Reading substitutions at a nanobody interface

The target, an NAD-dependent epimerase/dehydratase domain-containing protein from Acetobacteraceae: MPDDRYRIRASVMRLPQVHDRAKQGLITPLIETFRQNGTCAYVGDGSNLWPAAHVLDVARLYRLAIEKGATGAAWHAVAEEGVAMRDIVETLGRRLDLPVRPITPDEAAAFFGRLAMFAGFDMRASSALTRQALGWEAVGPGLITDLEQLEVGD

The starting nanobody: QVQLVESGGGSVQAGGSLRLSCAASGRTDDILLMAWFRQAPGKERENVAVIEIINGKPYYAESVKGRFTISRDNAKNTVYLQMNSLKPEDTAVYYCAAVVLDLDEFGLYGINRYWGQGTQVTVSS

This is the structural model for those sequences.
């Protein structure tokens, strides 16, 4: 068989009971990095893109896959094909009450550590085939909207 | 990581009722969906009902709408399938399934499916 081009993974916000927010893939360790450094940062101009999907839209995708008997395939659970990293980081800066600054690619390893392999990368993804095959539409809030309401608990 | 145990199967006359249970254990916090499937002898396994765990919304195959009800008890991590007005065509092994959102070793989300071992339902004329 030809290689699957990818199984594209999306960043999702998990919504716990009573509308609490708990964890968000790469965003959670990103928050830790920013708090440890006392500063939020993005690489370059922050135009690199991260895909996103709300957890309820992901659940609905897999429900549709079950109904259509298509659960053996890899489906792309992507509601937003690319959210600019600068927008993510500036939103987190406001929510965490931390300064925001650009850094160079040379600074990324020192600042982000393990996350450097993601922080400056364009990870844009598409769900066009998923939408066509399953009739799936994303209706949940976008990533930035959820981050503006992020619970920054102790 | 998730184990599913079905119970409540058995034999019943046409027109009767049965209630199936599926108890989930292990890492249950990230279950997105639970579902019932069935497989009759010589047939493909087919979905019967799905419930979205976060919001409690149920969905049904056309062949069972109005007769079957899926419900959940989140405190017990259990879903139920109430089967009313049973027909001989409902005879099958019924399987519980869970769709779980897991983090992989890179901190990215993936989807895993888990199955129970099944419970026999037999509906006689």
């Amino acid at each position: 068989m030809p290689d699957d081009r990818y199984r594209i993974r999306a960043s999702v916000m998990r919504l716990p009971q009573v509308h609490d927010r708990a964890k968000q893939g790469l965003i959670t360790p990103l928050i830790e990095t920013f708090r440890q450094n006392g500063t939020c940062a993005y690489v370059g101009d922050g135009s690199n893109l991260w895909p996103a999907a709300h957890v309820l839209d992901v659940a609905r995708l897999y429900r549709l896959a079950i109904e259509k008997g298509a659960t053996g395939a890899a489906w792309h659970a992507v509601a937003e094909e690319g959210v600019a990293m600068r927008d993510i980081v500036e939103t987190l800066g406001r929510r965490l009450d931390l300064p925001v600054r650009p850094i160079t690619p040379d600074e990324a390893a020192a600042f982000f550590g393990r996350l450097a392999m993601f922080a400056g990368f364009d990870m844009r993804a598409s769900s066009a085939l998923t939408r066509q095959a399953l009739g799936w539409e994303a209706v949940g809030p976008g990533l930035i909207t959820d981050l503006e309401q992020l619970e920054v608990g102790d | 990581q998730v184990q599913l145990v079905e119970s409540g199967g058995g034999s019943v006359q046409a027109g009767g009722s049965l209630r199936l249970s599926c108890a989930a254990s292990g890492r249950t916090d990230d279950i997105l969906l639970m579902a019932w499937f069935r497989q009759a002898p010589g047939k493909e396994r087919e979905n019967v009902a799905v419930i979205e765990i976060i919001n409690g919304k149920p969905y049904y195959a056309e062949s069972v709408k109005g007769r079957f009800t899926i419900s959940r008890d989140n405190a017990k991590n259990t879903v139920y399938l109430q089967m009313n007005s049973l027909k001989p065509e409902d005879t099958a092994v019924y399987y519980c399934a869970a769709v779980v959102l897991d983090l992989d070793e890179f901190g990215l989300y993936g989807i895993n499916r888990y199955w129970g071992q099944g419970t026999q339902v037999t509906v006689s004329s």

The site combines a helical face, including target A59, Y62, R63 and I66, with a stretch around target K23 and L26. The binder's CDR1, CDR2 and framework lie mainly against the helix, while CDR3 spans both regions. Numbering is sequential along each chain, not by an antibody scheme. All structures and binding effects are computed, not measured, and may be mistaken. Each variant is made from and compared with the incumbent, the best design so far.

Q: What does L33F/Y59L/I111G do to the starting design?

A: Predicted affinity is far lower, and no reliable pose emerges. Binder L33 in CDR1, Y59 in CDR2 and I111 in CDR3 originally cover target A59, Y62 and R63 between them. Crowding from phenylalanine or a gap left by glycine could each be responsible.

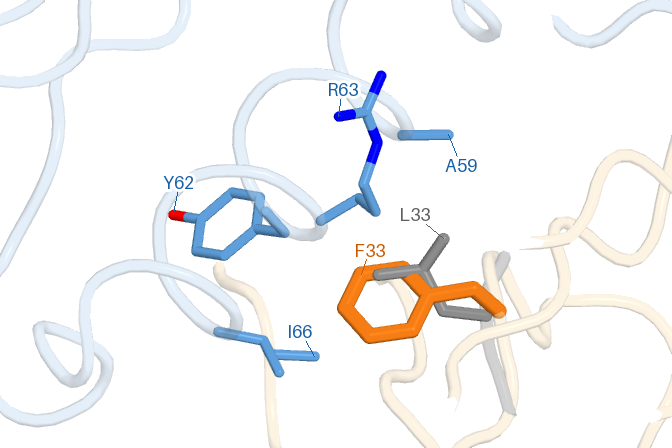
L33F overlaid on the earlier pose near target Y62 and R63, with the old side chain gray, the new orange and target residues blue. Dashes in these pictures mark polar contacts in a single prediction; a bond that most other predictions lack is treated as absent in the text.

Q: How does L103E/F106L/G110S, all in CDR3, fare?

A: Computed binding goes up, making this the incumbent. Binder E103 forms a salt bridge with target K23, where leucine had no lasting contact. Binder L106 rests against target R114 and F118, which phenylalanine only grazed, while S110 brushes target L15. Charge pairing and better fit plausibly contribute, though neither is isolated.

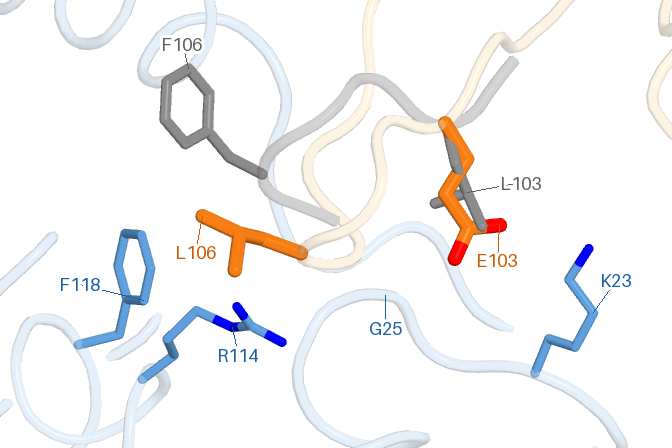
F106L and L103E with target K23, G25, R114 and F118.

Q: What follows from Y109Q in CDR3?

A: It is predicted to bind more tightly and is carried forward. Tyrosine lay against target L15, V18 and G25, hydrogen-bonding to the G25 backbone. Glutamine still touches V18 and G25 but bonds to the V18 backbone instead. That bond may outweigh the lost contacts with target L15 and, through binder L106, target F118.

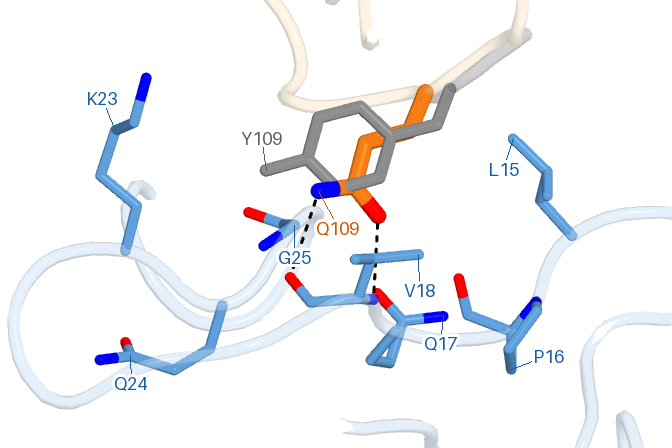
Y109Q among target L15, V18 and G25.

Q: What about L108V, next door?

A: Predicted affinity is about the same, so the incumbent stays. The shorter valine keeps target F118 but no longer reaches target L26, suggesting that this side-chain contact is dispensable.

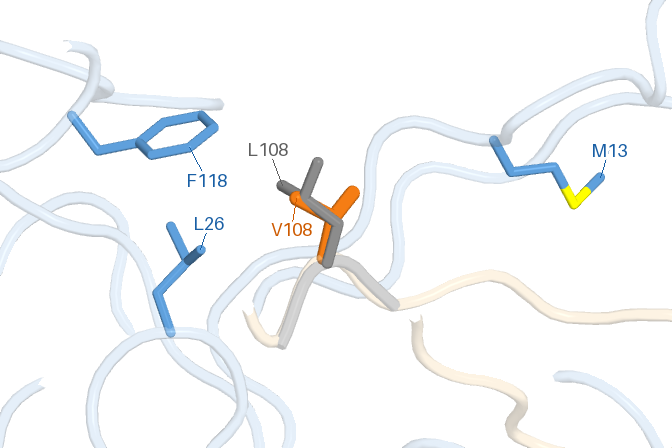
L108V with target M13, L26 and F118.

Q: And L106N?

A: Computed binding hardly moves, and leucine stays. Both side chains lie against target R114, so this position apparently need not be hydrophobic.

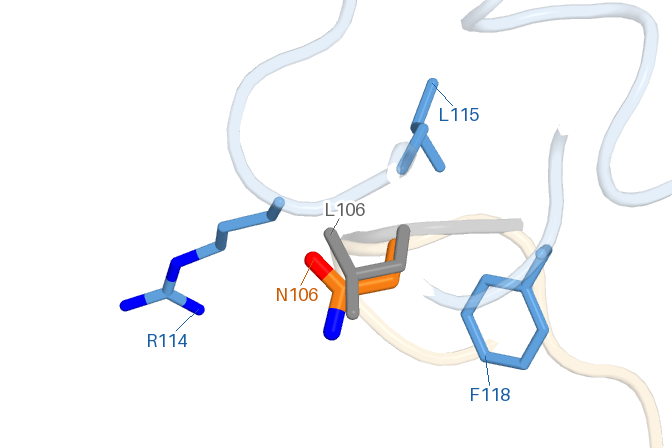
L106N beside target R114, L115 and F118.

Q: What is the effect of L32I/V100T/S110Y?

A: The set is predicted to boost binding and becomes the incumbent. The substituted positions do little to explain why: binder I32 still meets target A59, T100 makes no lasting contact, and Y110 only skims target L15. Elsewhere, binder N55 gains target L56 and binder R113 gains target I8, perhaps through a subtle shift of the loops.

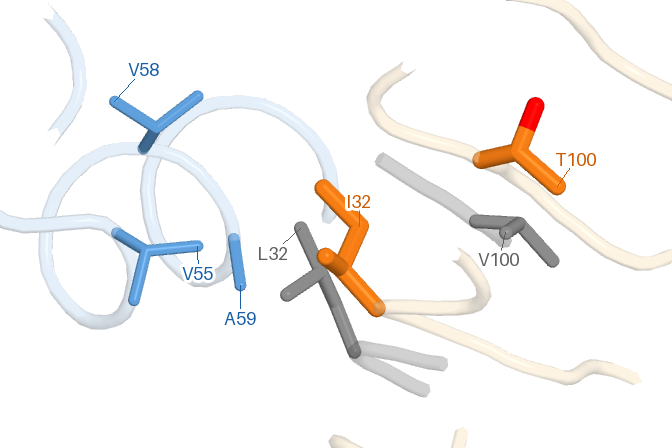
L32I and V100T near target V55, V58 and A59.

Q: How does E52R/I54V/L101I compare?

A: It is predicted to bind much more weakly. In CDR2, binder R52 gives up the salt bridge to target R63 and sits near the like charge of target R60, while binder Y59 loses its hydrogen bond to R63. Binder V54 keeps target L56 but loses V55; I101 adds target L15 and V58. Charge reversal is the likeliest culprit, though untested alone.

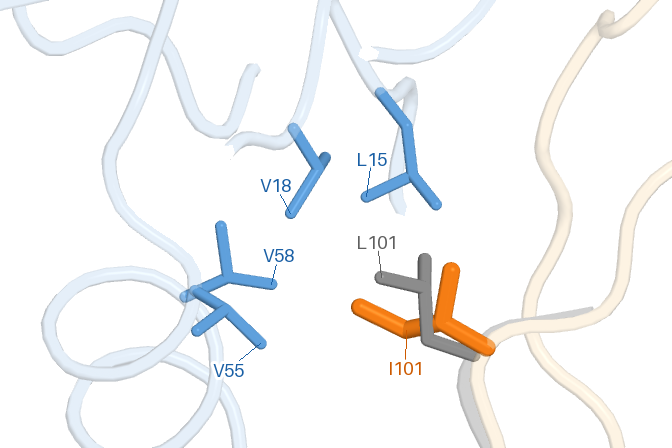
L101I with target L15, V18, V55 and V58.

Q: What does L33M do by itself?

A: It is expected to hurt. Methionine retains target Y62 and R63 but loses A59, and binder R113 parts from target I8. Branched leucine probably fills this spot on the helix better than a flexible, unbranched chain.

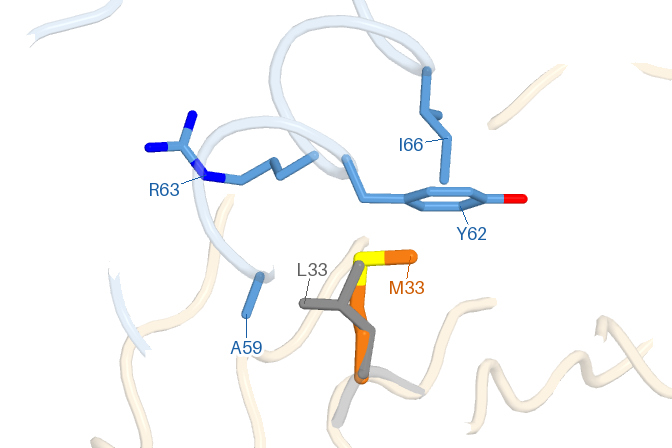
L33M facing target A59, Y62, R63 and I66.

Q: What comes of L33F/G107P/R113F?

A: Computed binding falls sharply, with no dependable pose. In the incumbent, binder G107 makes a backbone hydrogen bond with target L26, and binder R113 hydrogen-bonds to target Y62. Proline lacks a backbone NH, and phenylalanine cannot replace arginine's bond. With L33 also enlarged, the blame cannot be divided.

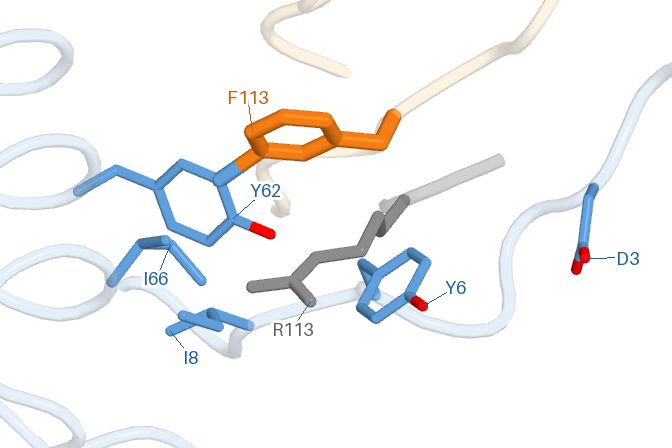
R113F near target I8, Y62 and I66.

Q: Where does V99A/L106N/Y114W land?

A: Predicted affinity is lower. Binder A99 still touches target Y62, with less bulk, and W114 loses tyrosine's faint contact with target I8. Binder N106 hydrogen-bonds to target R114 and meets F118. Since L106N was neutral earlier, the other two substitutions are more suspect.

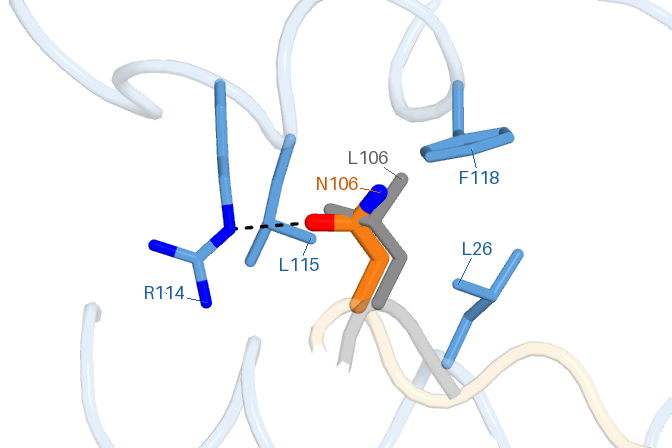
L106N with target L26, R114, L115 and F118.

Q: What happens with L101Y/E103T/Y114Q?

A: It is predicted to diminish binding greatly. Binder T103 cannot keep the salt bridge to target K23, Y101 moves from target V18 to V55, and Q114 makes no lasting contact. Binder E105 trades its salt bridge to target R114 for a backbone hydrogen bond, and binder G107 loses its bond to target L26, suggesting that CDR3 has shifted.

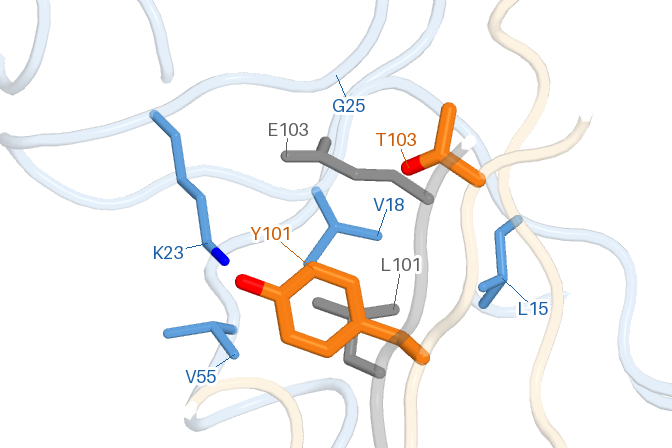
L101Y and E103T with target V18, K23 and V55.

Q: How about L33F/Y59F/Y114G?

A: Computed binding goes far down, and the pose is uncertain. Binder F59 lacks the hydroxyl that bonded to target R63, and G114 may loosen the loop's base. Every variant carrying L33F has lost its pose, which points to crowding against the helix, although that substitution never appears alone.

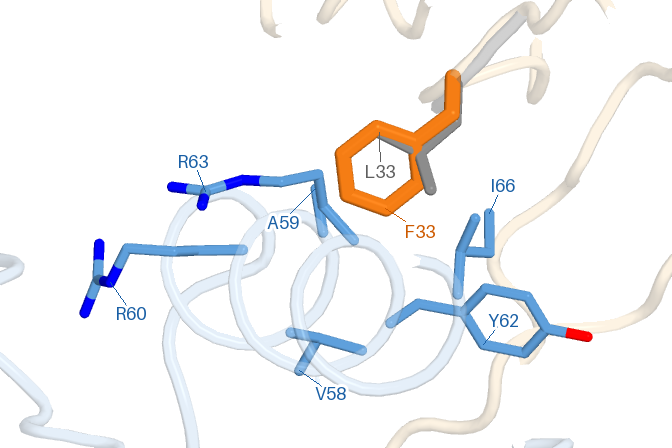
L33F overlaid on the earlier pose near target A59, Y62 and R63.

Q: What does N55S/Y59Q/I111L bring?

A: Predicted affinity is essentially level, so the incumbent remains. Binder Q59 preserves hydrogen bonding to target R63, adds its backbone and reaches target E67. Binder L111 keeps target L15 and Y62 and adds M13, but drops the backbone bond to target A10; S55 only grazes target L56. Gains and losses may cancel.

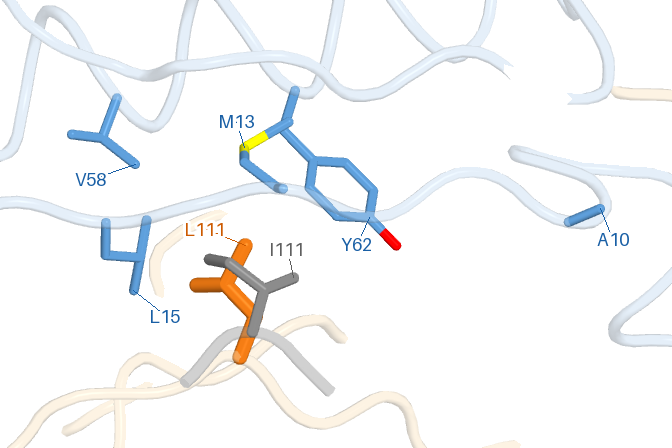
I111L with target A10, M13, L15 and Y62.

Q: What results from L33S/V50A/G107P?

A: Predicted binding is much weaker, and no trustworthy pose is found. Shrinking binder L33 and V50 removes nonpolar surface beside target R63, while proline again threatens the backbone bond to target L26. Either side of the interface could be the cause.

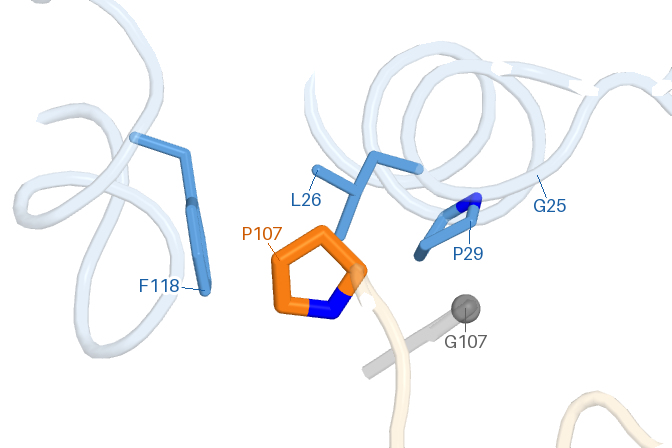
G107P overlaid on the earlier pose near target G25, L26 and P29.

Q: How does I32D/Y59L/Q109A turn out?

A: It is expected to hurt badly, leaving the pose unresolved. Aspartate brings charge to the binder position that touched nonpolar target A59. Binder L59 and A109 cannot make the side-chain hydrogen bonds to target R63 and the V18 backbone. Any of these may matter.

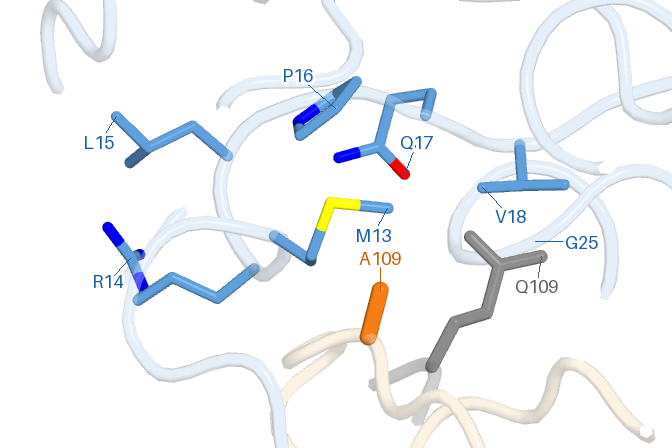
Q109A near target L15, Q17 and V18.

Q: What is the outcome of G107Q/Q109Y/Y114K?

A: Computed binding drops steeply. Binder Q107 touches target P29 but loses the backbone bond to L26, Y109 gives up the bond to target V18, and K114 has no lasting partner. Salt bridges from binder D30 to target K23 and binder E105 to target R114 also vanish. Glycine may permit a loop shape that larger residues disturb.

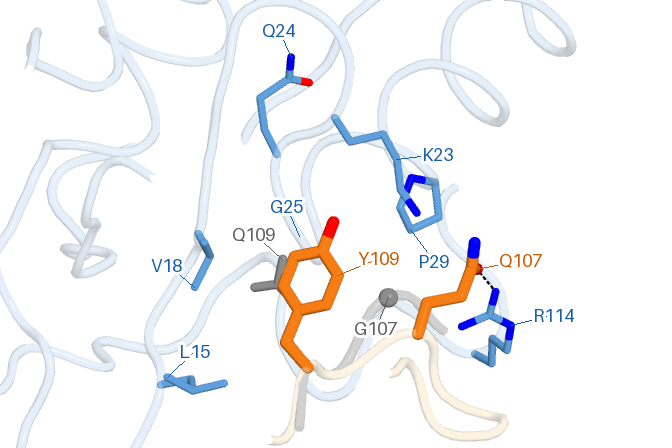
Q109Y and G107Q with target V18, G25 and P29.

Q: What does V99F/L108E/N112Y do?

A: Predicted affinity is much lower. Binder F99 leaves target Y62 for I66, and Y112 only brushes target I8 and R9. Binder E108 abandons target L26 and F118 for a salt bridge with R14. The new ion pair apparently cannot offset the disturbed hydrophobic contacts.

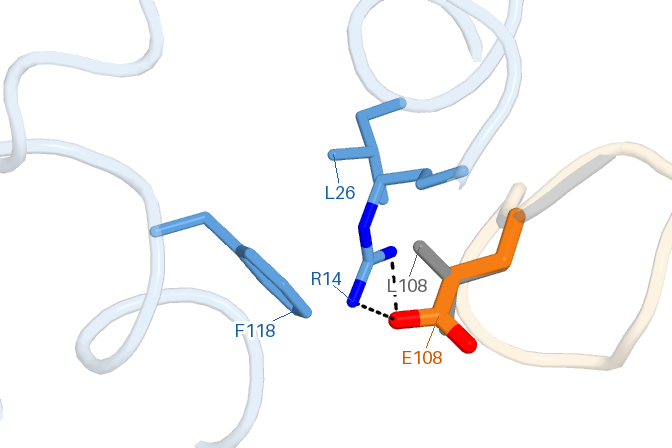
L108E with target R14, L26 and F118.

The best design overall carries L32I/V100T/L103E/F106L/Y109Q/G110Y. Its predicted binding is far stronger than the start's, and its interface is modelled with confidence.

Its sequence: QVQLVESGGGSVQAGGSLRLSCAASGRTDDIILMAWFRQAPGKERENVAVIEIINGKPYYAESVKGRFTISRDNAKNTVYLQMNSLKPEDTAVYYCAAVTLDEDELGLQYINRYWGQGTQVTVSS

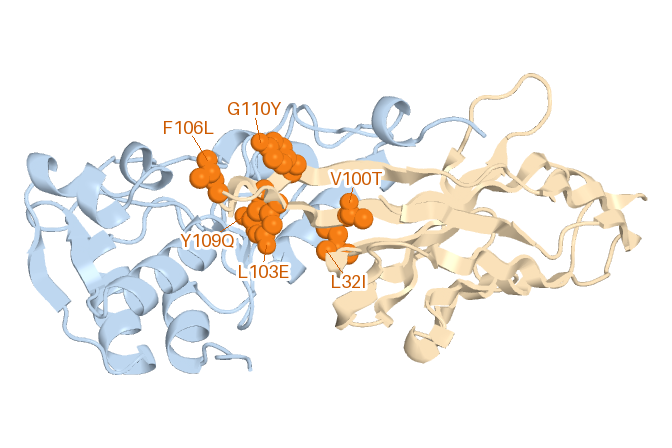
The final complex, with the target pale blue, the binder pale orange and side chains differing from the start as orange spheres.

Against the helical face of target A59, Y62 and R63, the predictions favor leucine at binder 33 and medium aliphatic side chains at 32, 50, 99 and 111. Target R63 appears to want an acid at binder 52 and a hydrogen-bonding tyrosine or glutamine at 59.

Across the rest of the site, they favor acids at binder 103 and 105 for target K23 and R114, glycine at 107 for the target L26 backbone, and glutamine at 109 for the target V18 backbone. Binder 108 accepts leucine or valine against target F118, and 106 accepts leucine or asparagine.

The predictions disfavor methionine at binder 33. On evidence from combined substitutions only, they also argue against phenylalanine or serine there, positive charge at 52, replacing G107, and removing the hydrogen-bonding groups at 59 and 109.